# Interface variants of an antibody Fv against a RelE/ParE family toxin

The target is a type II toxin-antitoxin system RelE/ParE family toxin.

Target sequence: MSPKRGDRVTVPPPDDEWDVRFGTSEAVRGWEELCRLALSNTRRCLEALRSEPRSRSNHERQHRLRGDLATHQHNGRNLEQWEYEVTSGGRVRYVINDDDRTIWIVYASPRHPKDTDR

Starting Fv, numbered sequentially along each chain: VH: EVQLVQSGAEVKKPGASVKVSCKASGYSFTDSIFHWVRQAPGQGLEWIGGIMLFLLSTKYRQKFQGRVTMTADTSTSTVYMELSSLRSEDTAVYYCARTRLIVVGDYDRPMIDVWGQGTLVTVSS VL: DVQVTQSPSSLSASVGDRVTITCRSSQSLLQYNGRNALSWYLHKPGKAPQLLIYEASNRASGVPDRFSGSGSGTDFTLTISSLQPEDFATYYCMQNYDPIYTFGQGTKVEIK

Backbone model:
Amino acid sequence: MSPKRGDRVTVPPPDDEWDVRFGTSEAVRGWEELCRLALSNTRRCLEALRSEPRSRSNHERQHRLRGDLATHQHNGRNLEQWEYEVTSGGRVRYVINDDDRTIWIVYASPRHPKDTDR
Amino acid sequence: EVQLVQSGAEVKKPGASVKVSCKASGYSFTDSIFHWVRQAPGQGLEWIGGIMLFLLSTKYRQKFQGRVTMTADTSTSTVYMELSSLRSEDTAVYYCARTRLIVVGDYDRPMIDVWGQGTLVTVSS
Amino acid sequence: DVQVTQSPSSLSASVGDRVTITCRSSQSLLQYNGRNALSWYLHKPGKAPQLLIYEASNRASGVPDRFSGSGSGTDFTLTISSLQPEDFATYYCMQNYDPIYTFGQGTKVEIK
Repeated sequence: MSPKRGDRVTVPPPDDEWDVRFGTSEAVRGWEELCRLALSNTRRCLEALRSEPRSRSNHERQHRLRGDLATHQHNGRNLEQWEYEVTSGGRVRYVINDDDRTIWIVYASPRHPKDTDR
Repeated sequence: EVQLVQSGAEVKKPGASVKVSCKASGYSFTDSIFHWVRQAPGQGLEWIGGIMLFLLSTKYRQKFQGRVTMTADTSTSTVYMELSSLRSEDTAVYYCARTRLIVVGDYDRPMIDVWGQGTLVTVSS
Repeated sequence: DVQVTQSPSSLSASVGDRVTITCRSSQSLLQYNGRNALSWYLHKPGKAPQLLIYEASNRASGVPDRFSGSGSGTDFTLTISSLQPEDFATYYCMQNYDPIYTFGQGTKVEIK
């Protein structure tokens, strides 16, 4: 059973947590690579997205993107985009939909994305 | 220390199902990846599938897809493998096993390092 | 699926012999972190399998240093530098690069 675009990343959320889903096929593949290479940190990423997708206390790993990357279009909507640093090069980007309390993972990779070279 | 203790031997008729249990003792059951591996008489080791409890992710070898189901009960720290539509070729010793993760920096180094004692399943008419 | 194939399927050897077993993968097992997703196991009838080598070249805890692993990418080797009586067993390589794991067919090491 392999996850697909649109699938939930984990178990259905309890009422006080966010629903985390895959927004792109590339995110599915990248997430699976991160799980194979860095499961412990990828688990921490998922827990953060489920409980505090806009965390202010996890500055080293979790931040809102800026400039051209500050929003990302998902299903016809421009949603605020965040990035979680899973490893020194590995990143997860996600968008937040407050209307249905859903986090969409739109990018995942074990390699540093070139468009945010910092 | 993690130990894996499996349920006892089973004798089944063709067409039946078998459900083998594997009870883990250890600290982080829900953080673990469990595998099922079998060995039929005179054959090599064959990986059947695995379950990653944290992500509720199961992966099965294609030949078992549709006949195997792997589940877990976190309240008893037990993983299960159920194999349906049994045939004589399914006679084997079934092992559960756990992946240990060695964390090096930001990365994990997985290895299957803990094995259950094995469960003989005999399918005979 | 990623396939791994061992050679030879069996061999006969004497105590003290140097034994070499090869494992070839249908695709590269080299990961982004520079490590190969290839392990070696020892298996005796009636016993659970025992991990010998992980990531192609790292000995597992408690494994004697006569066991060594080498190789990268698609070609891997397990070497036993001086065979001992307890080493007569069947040896397996296994890949865990793919979410669907696969074992080699095994190499039976028998007493000559």

All structures and binding effects described here come from computation rather than measurement.

## Aspartates of CDR-H3 and CDR-H1

The first trial applies VH D106P/D108L to the starting design, the initial baseline. VH Asp106 forms a salt bridge with target Arg61, hydrogen-bonds to Asn41 and the Ser88 backbone, and rests against Thr87. VH Asp108 lies along target Leu37 to Ser40, hydrogen-bonding to that stretch of backbone and to the Ser40 side chain. Predicted binding is weaker, and the variant cannot be placed reliably. Lost hydrogen bonds are a plausible cause, although this trial cannot separate the two swaps.

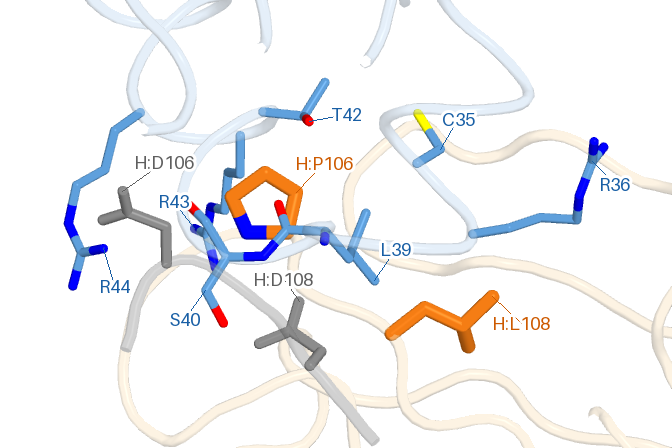
VH D106P/D108L laid onto the baseline pose near target Leu39, Ser40 and Arg43, with old side chains gray, new ones orange and target residues blue. Throughout, dashed lines are the polar contacts of just the one model drawn; a bond that most other predictions lack is treated as absent in the text.

VH D31R reverses the charge of a CDR-H1 residue that forms a salt bridge with target Arg43. The swap is predicted to be deleterious. No dependable pose emerges, but an arginine here would presumably replace attraction to Arg43 with repulsion.

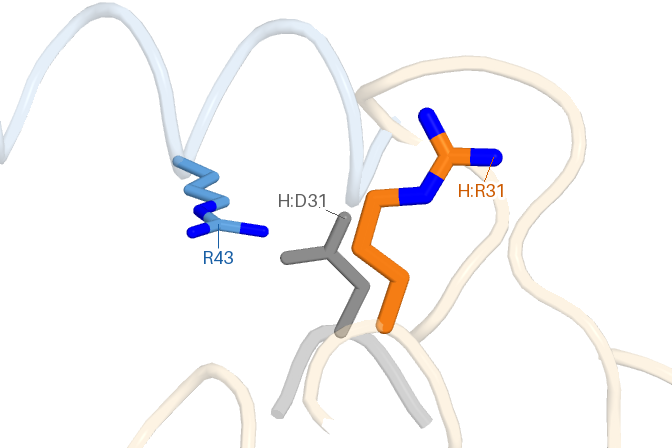
VH D31R laid onto the baseline pose beside target Arg43.

## Position 54 of CDR-H2

VH F54E replaces a ring that packs against target Arg43 and Leu46, in a residue whose backbone hydrogen-bonds to target Thr10. The variant is a poorer predicted binder, with an uncertain binding mode. Glutamate could in principle pair with Arg43, but it is probably a poor substitute for a ring covering the leucine and the arginine's aliphatic stem.

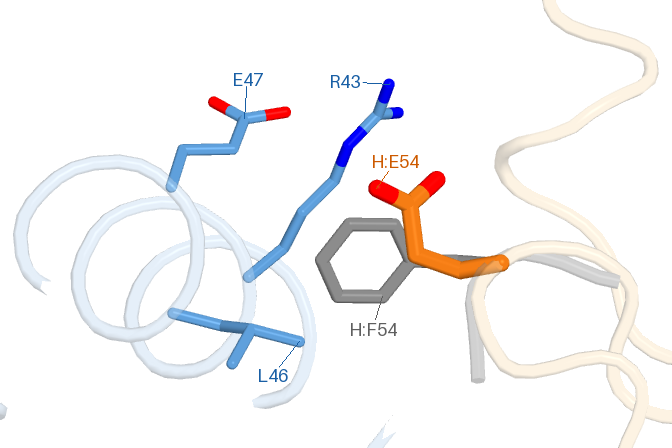
VH F54E superposed on the baseline pose, with target Arg43, Leu46 and Glu47.

VH F54D puts a shorter acid in place of the same ring. Predicted binding is again weaker, and the contacts cannot be assigned. Together, the two trials suggest that this site prefers nonpolar bulk, and nearby target Glu47 may further disfavor a negative charge.

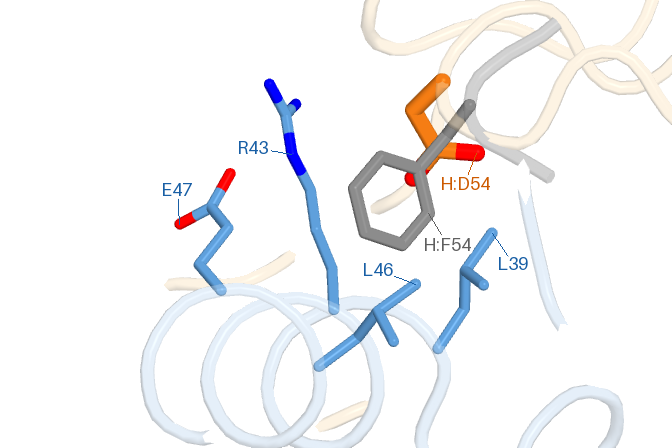
VH F54D superposed on the baseline pose, with target Leu39, Arg43, Leu46 and Glu47.

## Around target Arg36 to Ser40

In CDR-L3, VL Y97D replaces a tyrosine that only grazes target Arg36. The swap is predicted to be neutral and is not carried forward. VL Asp97 hydrogen-bonds to Arg36 through its backbone, which suggests that neither side chain contributes much.

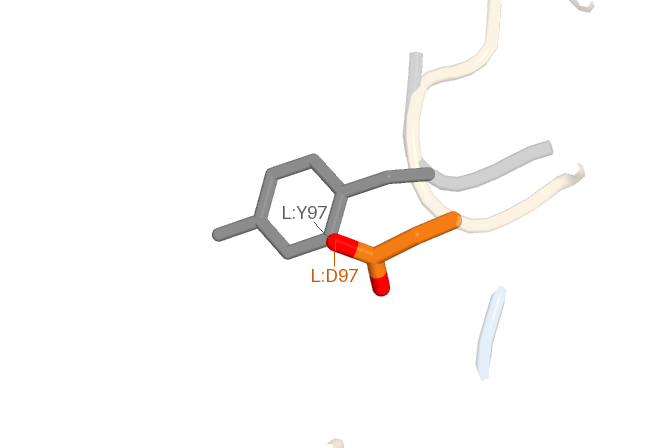
VL Y97D, with no target residue close enough to be drawn.

VH D108L, now made alone, removes the carboxylate that bonds to target Ser40 and the backbone of Leu39 and Ser40. It is predicted to be damaging even with VH Asp106 intact. The pose is unresolved, but the likely reason is that a leucine side chain, although similar in shape, cannot accept hydrogen bonds.

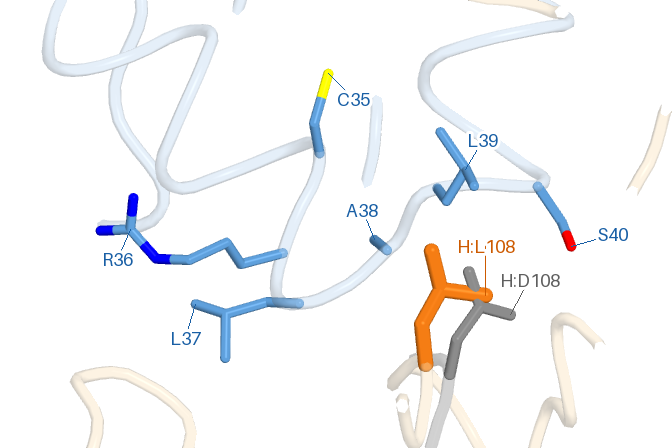
VH D108L laid onto the baseline pose along target Cys35 to Ser40.

VH L101F enlarges a CDR-H3 residue that packs against target Leu39. Predicted binding is stronger, and this variant becomes the baseline. VH Phe101 keeps the Leu39 contact while CDR-H2 adjusts: VH Met52 meets target Arg36, VH Leu55 meets target Phe22, and VH Ser57 hydrogen-bonds to target Glu32, although VH Leu56 leaves target Val11. The ring may fill the space more fully and help seat the neighboring loop.

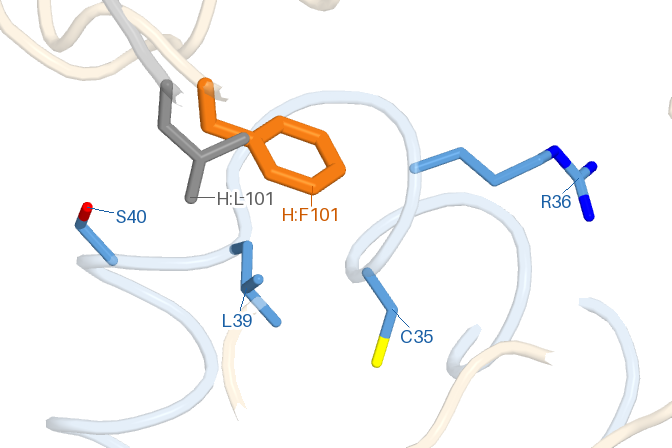
VH L101F with target Cys35, Arg36, Leu39 and Ser40.

VH T30S/D108I alters both a threonine that brushes target Arg43 and the aspartate bonded along target Leu37 to Ser40. The pair is predicted to be strongly deleterious and yields no trustworthy pose. By analogy with D108L, isoleucine is the likelier cause, though neither swap is tested alone.

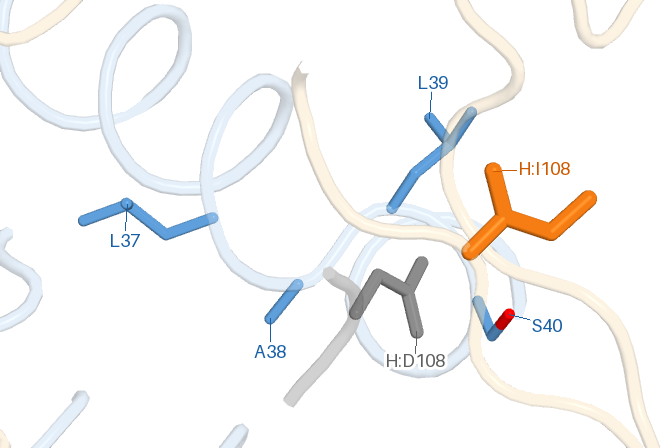
VH D108I laid onto the baseline pose along target Leu37 to Ser40.

## CDR-H3 and CDR-L1

VH D106H places an imidazole where the aspartate engages target Asn41, Arg61, Thr87 and Ser88. This is a far poorer predicted binder, and its position on the target is uncertain. Histidine is bulkier and mostly uncharged, so it probably cannot reproduce the carboxylate's polar contacts.

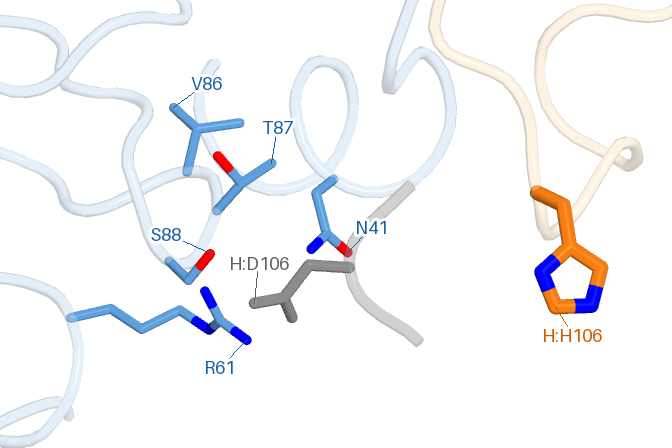
VH D106H superposed on the baseline pose, with target Asn41, Arg61, Thr87 and Ser88.

VH Y107L replaces a tyrosine that lies against target Leu37 and Thr87 and hydrogen-bonds to the latter. The swap is predicted to be tolerated, without a gain, so the baseline keeps tyrosine. VH Leu107 makes only glancing contact with target Leu37, Ala38 and Thr87. Other contacts shift, with VH Ile33 reaching target Leu39 as VH Phe54 leaves it. Either the tyrosine adds little or such shifts compensate for its loss.

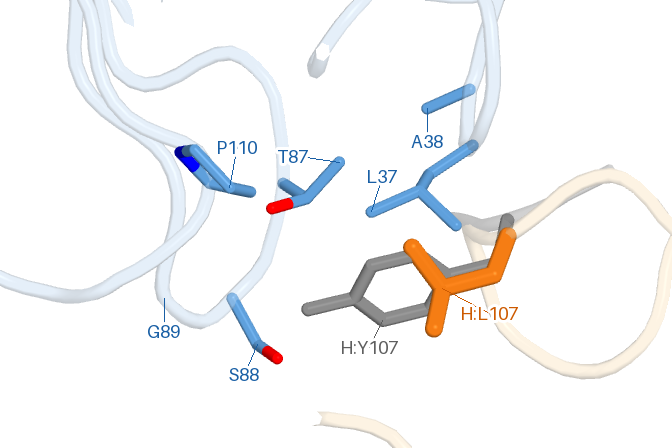
VH Y107L with target Leu37, Ala38, Thr87 and Pro110.

VH V103E introduces an acid where valine barely reaches target Ser40. Predicted binding is much stronger, and the swap joins L101F in the baseline. VH Glu103 packs against Ser40 and forms a salt bridge with target Arg44, while VH Phe101 takes over the target Arg36 contact from VH Met52. The gain probably comes from reaching a positive charge that valine leaves unpaired.

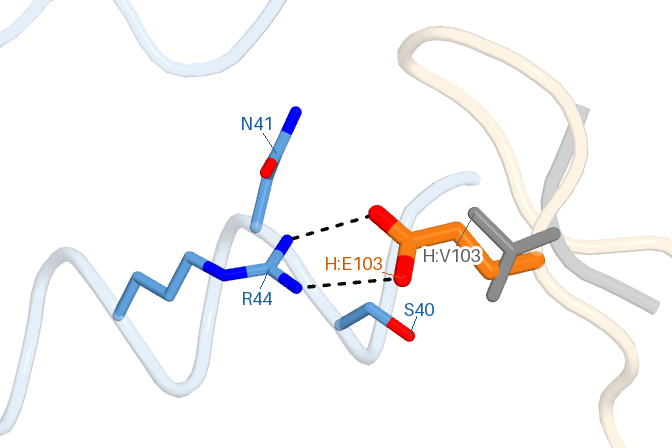
VH V103E with target Ser40, Asn41 and Arg44.

VH F101D/D108S changes the ring lying on target Arg36 and Leu39 together with the aspartate bound along Leu37 to Ser40. The combination is predicted to be severely damaging. VH Asp101 touches Leu39 and hydrogen-bonds to Ser40 but loses Arg36, and VH Ser108 retains only Ala38 packing and a bond to the Ser40 backbone. VH Glu103 and VH Tyr107 also lose packing. The new hydrogen bonds apparently cannot repay these losses, though each swap's share is unknown.

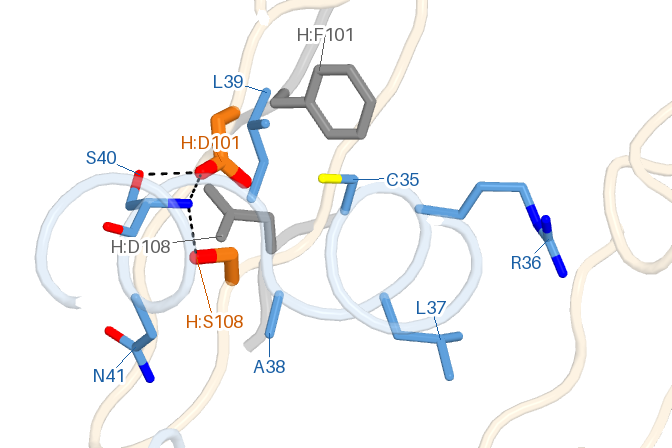
VH F101D/D108S along target Cys35 to Asn41.

VH D106T substitutes a small, branched, polar residue for the aspartate that bonds to target Asn41, Arg61 and Ser88. Predicted binding is far weaker, with no reliable structure to inspect. Taken with histidine, this suggests that hydrogen-bonding ability without a negative charge is insufficient here.

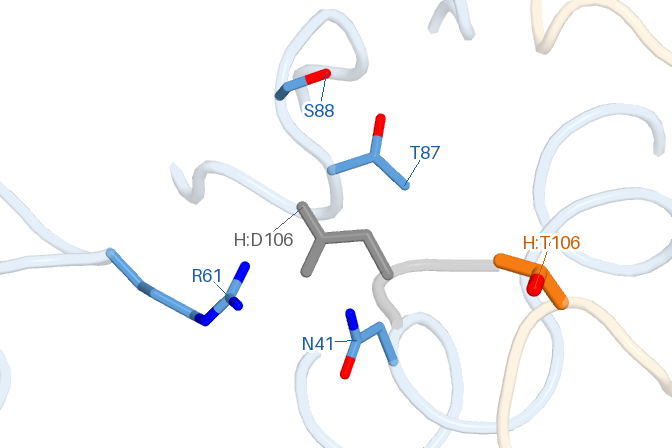
VH D106T laid onto the baseline pose, with target Asn41, Arg61, Thr87 and Ser88.

VH D106E/VL Y32Q lengthens that same acid and replaces a CDR-L1 tyrosine that contacts target Leu37, Pro110 and Arg111, hydrogen-bonding to the last. The pair is predicted to be beneficial and enters the baseline. VH Glu106 loses the Arg61 salt bridge and holds Asn41 only through its own backbone, but adds packing and a hydrogen bond to target Ser88. VL Gln32 gives up packing on Arg111, keeps a hydrogen bond to it, and gains one to the Pro110 backbone. Either swap could supply the gain, and pairing with Arg61 appears dispensable in this combination.

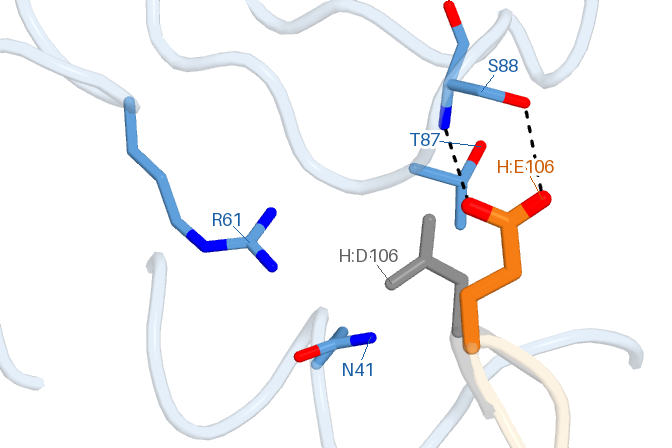
VH D106E with target Asn41, Arg61, Thr87 and Ser88.

VH E103S shortens the residue that rests on target Ser40 and pairs with Arg44. The variant is a much poorer predicted binder and is set aside. VH Ser103 hydrogen-bonds to Ser40, but the salt bridge disappears, as do the hydrogen bonds from VL Gln32 to target Pro110 and Arg111. Since both valine and serine fall well short of glutamate, charge and reach probably matter more than polarity alone.

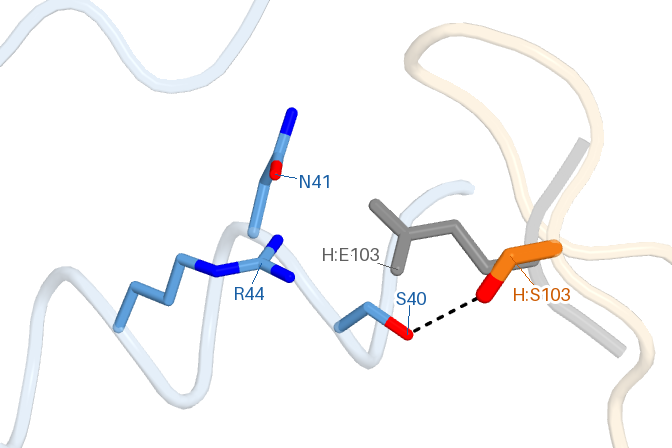
VH E103S with target Ser40, Asn41 and Arg44.

## The interface as a whole

The best design carries VH L101F/V103E/D106E and VL Y32Q. Its interface is modelled with confidence, and its predicted binding is far stronger than that of the start.

Its sequence is: VH: EVQLVQSGAEVKKPGASVKVSCKASGYSFTDSIFHWVRQAPGQGLEWIGGIMLFLLSTKYRQKFQGRVTMTADTSTSTVYMELSSLRSEDTAVYYCARTRFIEVGEYDRPMIDVWGQGTLVTVSS VL: DVQVTQSPSSLSASVGDRVTITCRSSQSLLQQNGRNALSWYLHKPGKAPQLLIYEASNRASGVPDRFSGSGSGTDFTLTISSLQPEDFATYYCMQNYDPIYTFGQGTKVEIK

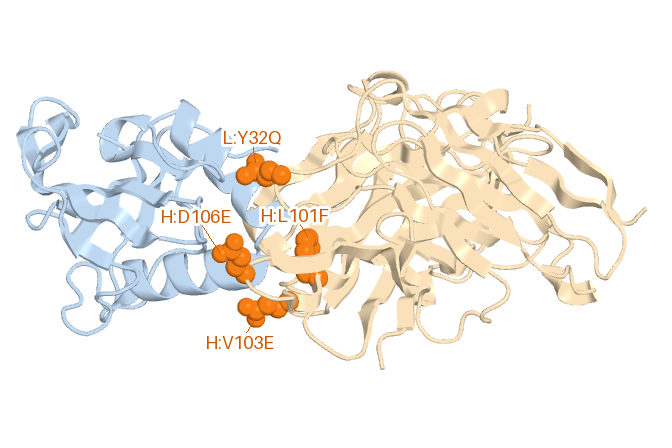
The final complex, with the target pale blue, the binder pale orange and side chains that differ from the start as orange spheres.

The predictions favor a binder that combines nonpolar packing around target Leu39 with well-placed acids. Phenylalanine suits VH 101, against target Arg36 and Leu39, and VH 54, against target Cys35, Leu39, Thr42, Arg43 and Leu46. Among the acids, VH Asp31 pairs with target Arg43, VH Glu103 pairs with target Arg44, and VH Asp108 binds the backbone of target Leu39 and Ser40. VH 106 favors a carboxylate near target Ser88, with glutamate doing best in the company of VL Gln32. VH 107 and VL 97 appear more permissive, each on the evidence of a single swap.

The predictions disfavor an acid at VH 54, a positive charge at VH 31, short uncharged residues at VH 103, loss of the carboxylate at VH 106, and aliphatic side chains at VH 108. Although this surface is rich in arginine, negative charge is expected to help only where it reaches a partner without displacing nonpolar packing.